# A nanobody against a cyanobacterial nucleotidyl transferase domain

Our starting design is a nanobody that sits against a helix and the following loop of a polymerase nucleotidyl transferase domain-containing protein from Cyanophyceae.

Target: MKPVLPNALSPVLKPLKQYLQEHYQDRLNQVVLFGSHARQQATENSDIDILVVLDDPVDASAEGRRTSEFIAQLCLEHDLLISCLFLPTSRYQTENSPLLRNIRQEGIVL

Starting nanobody: QVQLVESGGGLVQAGGSLRLSCAASGSILSNYNMGWYRQAPGKQRELVAAIFKTGSTYYADSVKGRFTLSRDNAKNTVYLQMNSLKPEDTAVYYCNVYEGEQYWGQGTQVTVSS

Backbone model:
Amino acid sequence: MKPVLPNALSPVLKPLKQYLQEHYQDRLNQVVLFGSHARQQATENSDIDILVVLDDPVDASAEGRRTSEFIAQLCLEHDLLISCLFLPTSRYQTENSPLLRNIRQEGIVL
Amino acid sequence: QVQLVESGGGLVQAGGSLRLSCAASGSILSNYNMGWYRQAPGKQRELVAAIFKTGSTYYADSVKGRFTLSRDNAKNTVYLQMNSLKPEDTAVYYCNVYEGEQYWGQGTQVTVSS
């Protein structure tokens, strides 16, 4: 069964997806909600865990810094916690770590 | 109703320090994300620093290493310690909380002279 995006998150996830599409354009491969919100097990202070898959090469620290102001503002505007993980397409397609297996099984493509 | 009151602004020479306070009533600040913004005349308001309900922080690149957030839960107050102040830091500083809607203080003026 395909997971369903929680409606309560739409006011945050729609602007986030739009920002990432505008910022990265053709480099953006996928945006995936994962973790407790994707499993419908989130509690009041659970992070909204987002995987951002970009065309190679990817320096995850640099991309985190480039997007940090927007993410902080979005968290303030909705009183939420957002955590972004940046990953190159090559690793997303080929790596078989426990984290990526969980994301492929439970993640919600935005 | 949430009310936020900023204090601690003033006139200071470049290289000096100030500590701003954001005191809240009608809400417990440690339950919410809280941001410090600033606005210079004729410029857009910009995010300076944030303290999240987890205790983690964000600082704009222009203030990293010079500004530090801290929280005193007993006083329901968040502090912004501003060191090594520059004329570019001159602005009105506002604290902000979202609790169903946006709440802003009235602001405190910081003026840094050369």
């Amino acid at each position: 069964m395909k997971p369903v995006l929680p409606n309560a998150l739409s006011p945050v996830l729609k602007p986030l997806k739009q920002y990432l599409q505008e910022h990265y354009q053709d480099r953006l491969n996928q945006v995936v909600l994962f973790g407790s919100h994707a499993r419908q097990q989130a509690t009041e202070n659970s992070d909204i865990d987002i995987l951002v898959v970009l065309d190679d090469p990817v320096d995850a620290s640099a991309e985190g810094r480039r997007t940090s102001e927007f993410i902080a503002q979005l968290c303030l505007e909705h009183d939420l916690l957002i955590s972004c993980l940046f990953l190159p397409t090559s690793r997303y397609q080929t790596e078989n770590s426990p984290l990526l297996r969980n994301i492929r099984q439970e993640g919600i493509v935005l | 109703q949430v009310q936020l009151v900023e204090s601690g602004g003033g006139l200071v020479q470049a290289g000096g320090s100030l500590r701003l306070s954001c005191a809240a009533s009608g809400s417990i600040l440690s339950n919410y994300n809280m941001g410090w913004y600033r606005q210079a005349p004729g410029k857009q308001r910009e995010l300076v620093a944030a303290i999240f309900k987890t205790g983690s922080t964000y600082y704009a690149d222009s203030v990293k290493g010079r500004f530090t957030l801290s929280r005193d839960n007993a006083k329901n107050t968040v502090y912004l310690q501003m060191n090594s102040l520059k004329p570019e830091d001159t602005a009105v500083y506002y604290c902000n909380v979202y609790e169903g809607e946006q709440y802003w203080g009235q602001g405190t003026q910081v003026t840094v002279s050369s």

We number each chain sequentially, without an antibody scheme. The binder's framework and CDR2 cover the target helix around A72 and L76, CDR3 meets its end at E77 and H78, and CDR1 and CDR2 flank target D79. Every structure here, and every judgment that binding rises, falls or holds, comes from computation rather than measurement.

## Along the helix and around target D79

We begin with K53L/Y58I. Binder K53 forms a salt bridge and a backbone hydrogen bond with target D79, while Y58 lies against target S68, E69 and A72. Our model suggests that the pair severely hinders recognition. No reliable pose emerges, perhaps because both a charge pair and a broad aromatic surface disappear.

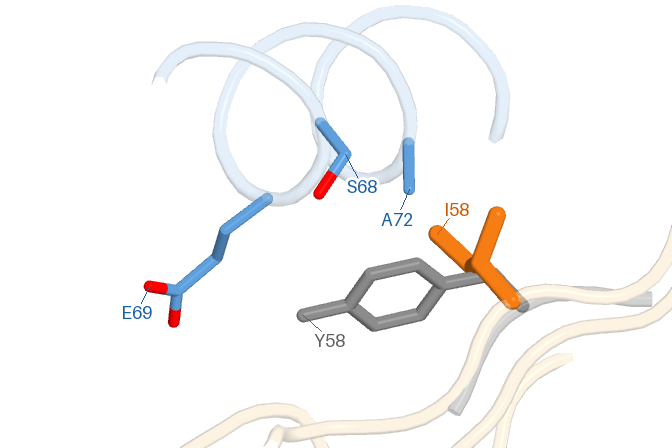
Y58I overlaid on the earlier pose by target S68, E69 and A72, with the old side chain gray, the new one orange and target residues blue. The close-ups each come from a single predicted structure, whose polar contacts are dashed; the text counts only contacts that most of the models share.

Next is Y32V/G35W. Binder Y32 rests against target D79, and G35 grazes target L76. The predicted binding call is a large loss. The model cannot place this variant with confidence; tryptophan may not fit where glycine was.

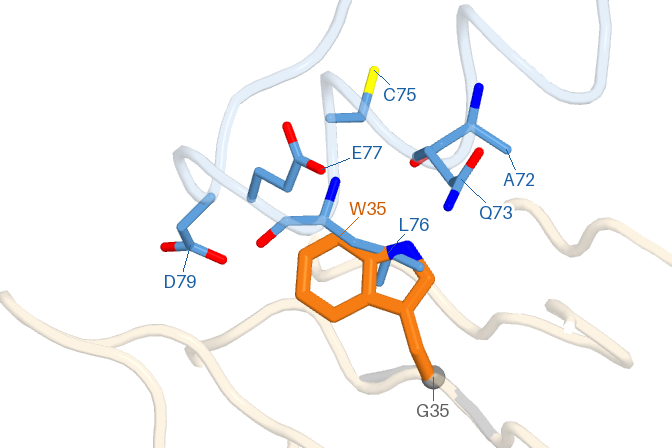
G35W overlaid on the earlier pose near target A72, L76 and D79.

Y58D/Y98G replaces two binder tyrosines, one by target E69, the other against target E77 and H78. The complex is predicted to hold far less tightly than the starting design, and its pose is uncertain. Losing both rings, and putting an acid near target E69, could each contribute.

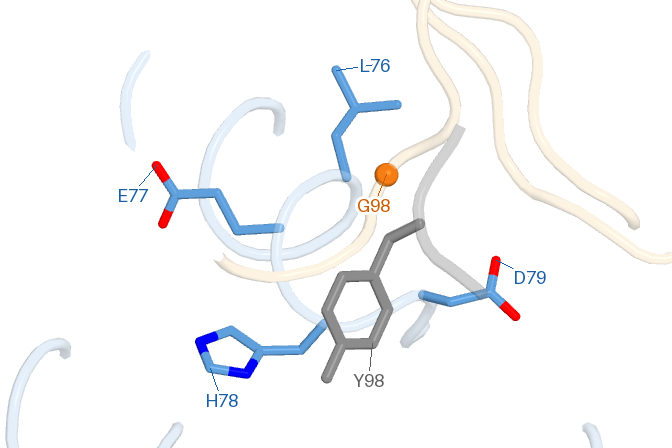
Y98G overlaid on the earlier pose near target E77 and H78.

Y32K/Y98K changes the binder tyrosines touching target D79 and target E77 and H78. Our model suggests that it enhances recognition, and both substitutions carry forward. Binder K32 forms a salt bridge with target D79, and K98 touches target E77, H78 and D79, though binder N33 loses its packing against D79. Positive charge plausibly suits this acidic patch, but we cannot divide the credit.

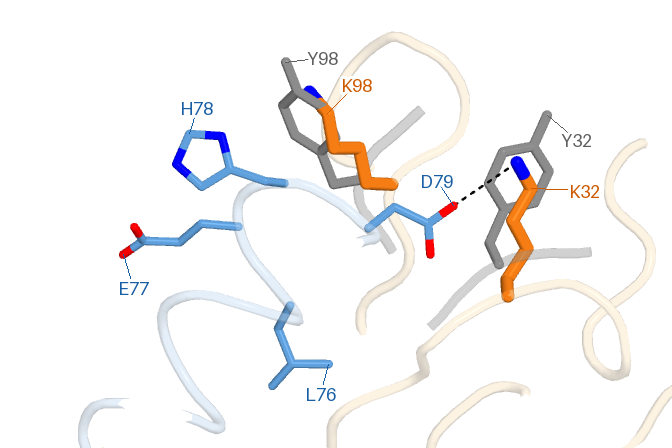
Y98K and Y32K beside target E77, H78 and D79.

K53Y/K98N exchanges two binder lysines, one bridging to target D79, the other spanning target E77 to D79. The computed call against the best design so far is a loss. Binder Y53 lies against target L80 and L81, and N98 hydrogen-bonds to the backbone of target E77. These contacts apparently cannot make up for the missing charges.

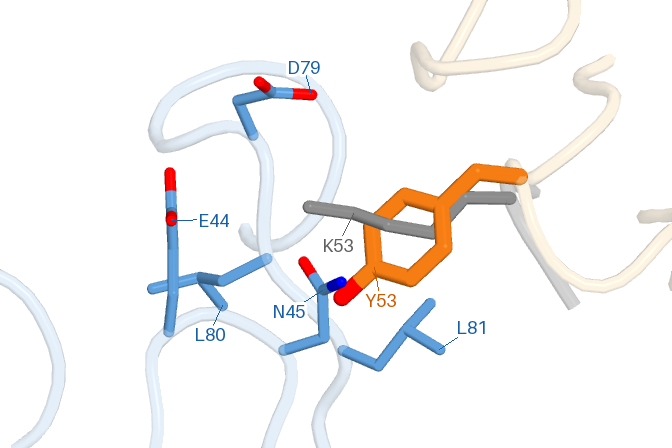
K53Y near target D79, L80 and L81.

K32S/K98T replaces the other binder lysine bridging to target D79, along with the one beside target E77. We predict a looser complex. Binder S32 only brushes target D79, T98 hydrogen-bonds to the backbone of target L76, and Q102 loses its backbone bond to target E77. Again, short neutral residues seem a poorer match here.

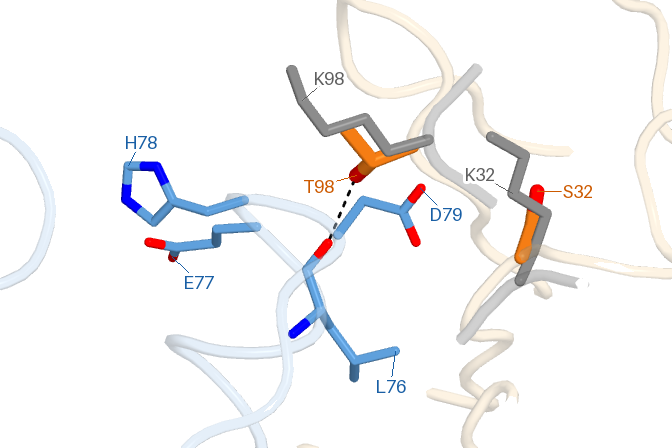
K98T and K32S near target L76, E77 and D79.

## The rim and the CDR1 contacts

In T54I/Q102T, binder T54 starts against target L81, and Q102 bonds to the backbone of target E77. Our model suggests that recognition is essentially unaffected, so we keep the best design so far. Binder I54 still touches target L81, while T102 makes no lasting contact. That hydrogen bond may be dispensable, unless isoleucine compensates.

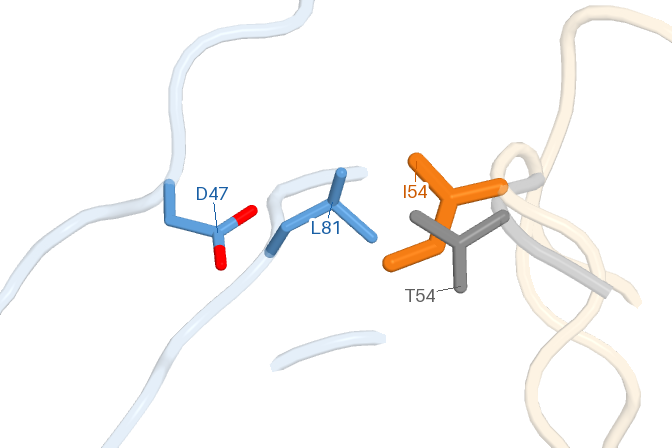
T54I near target D47 and L81.

Now consider N33D/G35R. Binder N33 hydrogen-bonds to the backbone of target C75 and L80, and through its own backbone to target D79; G35 skims target L76. The predicted call is a large loss. The nanobody adopts a different pose, with D33 disengaged and R35 bonding to the backbone of target D56. Aspartate lacks asparagine's side-chain donor, and arginine may crowd the original site.

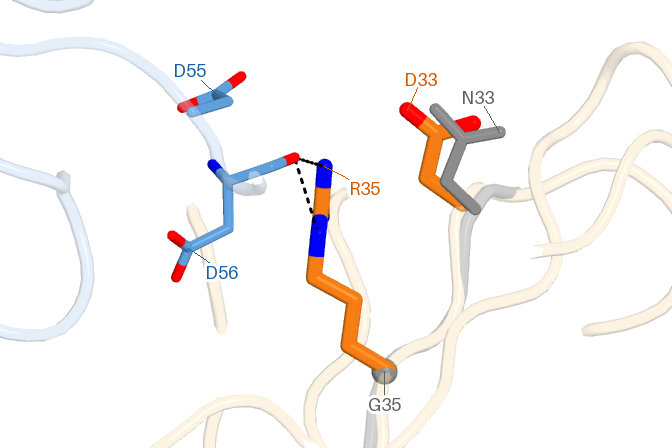
N33D and G35R near target D55 and D56, with the old binder overlaid on the new pose.

K32S/F52W alters a binder salt bridge to target D79 and the ring lying against target A72 and C75. The modelled complex is far weaker than the best design so far, with no dependable pose. K32S appeared earlier in a milder loss, so the larger ring may add to the damage.

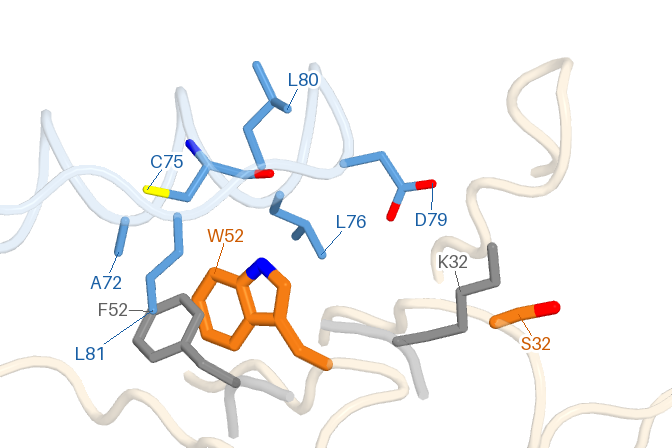
F52W and K32S near target A72, C75 and D79.

K53R/K98Y changes the binder lysines that bridge to target D79 and span target E77 to D79. Our model suggests that it hinders recognition. Yet binder R53 keeps the salt bridge and backbone bond, and Y98 touches the same residues as lysine did. The contacts do not explain this, though the lost charge at 98 may matter.

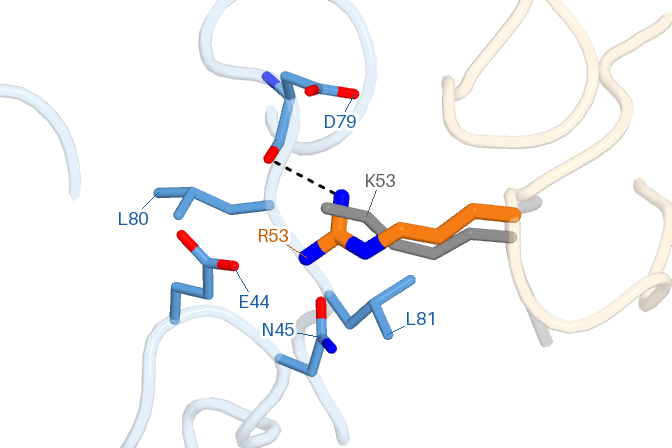
K53R near target D79, L80 and L81.

With N31G/K53E, we change binder N31, which grazes target D79, and K53, which pairs with it. The computed call is a large loss. Binder G31 makes no persistent contact, E53 touches only target L81, and N33 loses its backbone bond to target D79. Repulsion between the acids is a likely cause.

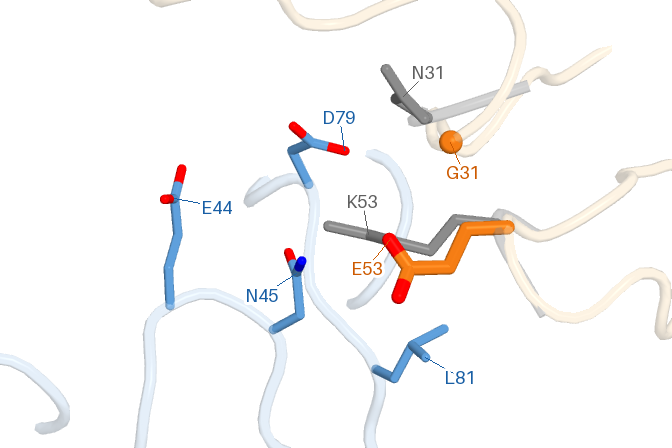
K53E and N31G near target E44, D79 and L81.

N31H/T54S involves binder residues that lightly touch target D79 and rest against target L81, respectively. The complex is predicted to bind more tightly than the best design so far, and both substitutions carry forward. Binder H31 and S54 keep much the same contacts, while K53 loses some packing but keeps its salt bridge. Nothing here clearly explains the gain.

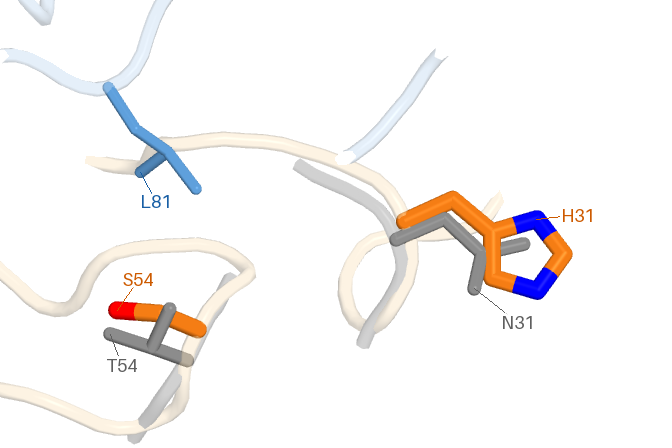
T54S and N31H, with target L81.

## The CDR2 face and its neighbors

S54A/Y58P changes the binder's contacts with target L81 and with target S68, E69 and A72. Our model suggests that recognition suffers badly, and it finds no convincing pose. Proline removes the aromatic surface and may distort the binder's strand, although alanine's part is untested.

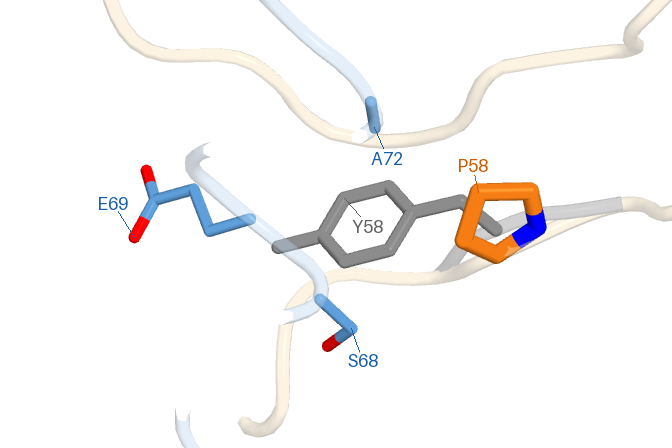
Y58P overlaid on the earlier pose by target S68, E69 and A72.

In H31N/N33F, binder H31 is peripheral to target D79, while N33 bonds to the backbone of target C75 and L80. The predicted call is a large loss, with the pose unresolved. Phenylalanine cannot make those side-chain hydrogen bonds, which probably matters more than restoring asparagine at 31.

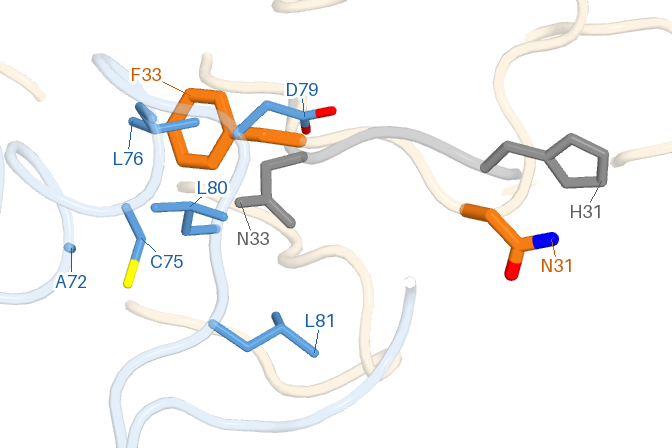
N33F and H31N overlaid on the earlier pose near target C75, D79 and L80.

F52L/S54G trims the binder side chains touching target A72 and C75 and target L81. We expect a looser complex than the best design so far. Binder L52 touches target C75 and L81 but misses A72, and G54 hardly reaches L81. Thinner coverage of this hydrophobic surface may be responsible.

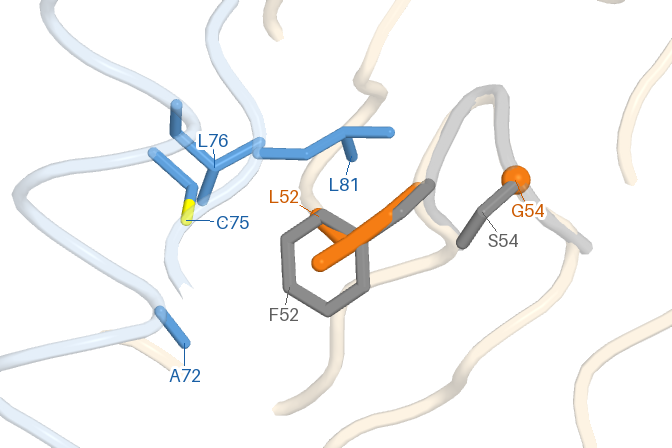
F52L and S54G near target A72, C75 and L81.

K32S/N33T changes a binder salt bridge to target D79 and the neighboring bonds to the target backbone. Our model suggests that it greatly hinders recognition, leaving no trustworthy pose. Threonine is polar, but probably too short to reproduce asparagine's bonds, and the lysine's charge is gone too.

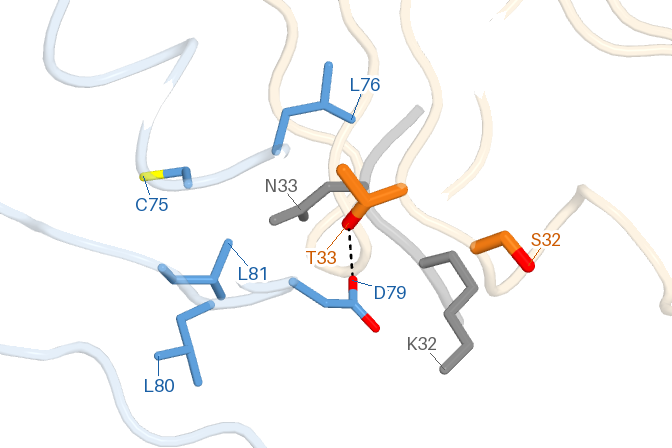
N33T and K32S overlaid on the earlier pose near target C75, D79 and L80.

For S54D/N96V, binder S54 touches target L81, and N96 has no regular target partner. The computed call is about even, so neither substitution is kept. Binder D54 still touches target L81 despite sitting near the like charge of target D47. Binder V96 stays out of contact, and Q102 loses its hydrogen bond. These edges appear forgiving.

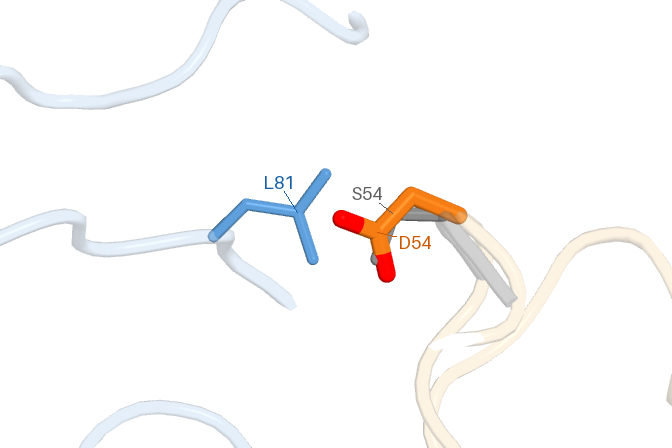
S54D beside target L81.

H31N/F52H changes the binder's light contact with target D79 and its ring against target A72 and C75. The complex is predicted to bind far less tightly than the best design so far. Binder N31 still grazes target D79, but H52 leaves the helix for target L81. A smaller, polar ring probably suits that hydrophobic spot poorly.

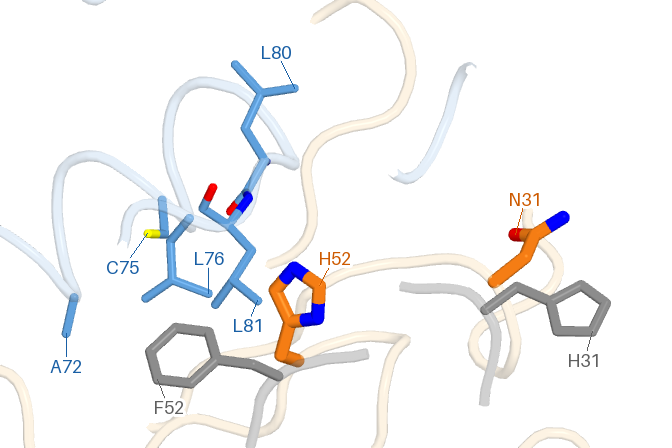
F52H and H31N near target A72, C75 and L81.

## The whole interface

The best design overall carries N31H/Y32K/T54S/Y98K. It is predicted to bind far better than the start, with a confidently modelled interface.

Final nanobody: QVQLVESGGGLVQAGGSLRLSCAASGSILSHKNMGWYRQAPGKQRELVAAIFKSGSTYYADSVKGRFTLSRDNAKNTVYLQMNSLKPEDTAVYYCNVKEGEQYWGQGTQVTVSS

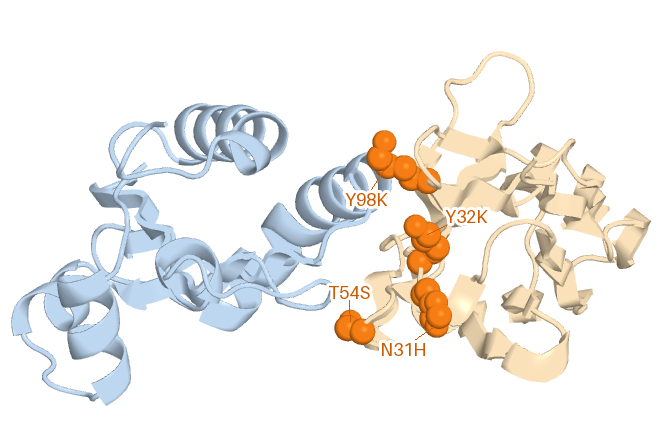
The final complex, target pale blue and binder pale orange, with side chains that differ from the start as orange spheres.

So what does this target want? Because substitutions came in pairs, preferences at single positions remain inferences.

At the acidic patch around target E77 and D79, the predictions favor lysines at binder positions 32, 53 and 98, with asparagine at 33 bonding to the target backbone. Along the helix, they favor keeping binder F52 against target A72 and C75, and Y58 against target S68, E69 and A72. Binder Y37, L47 and A50 cover target L76, but were never varied.

At the rim, the predictions favor binder H31 and S54 together, although position 54 tolerates some variety and the hydrogen bond from binder Q102 seems optional. They argue against bulk at binder position 35, an acid at 53, and replacing N33, F52 or Y58, even with a residue that looks similar.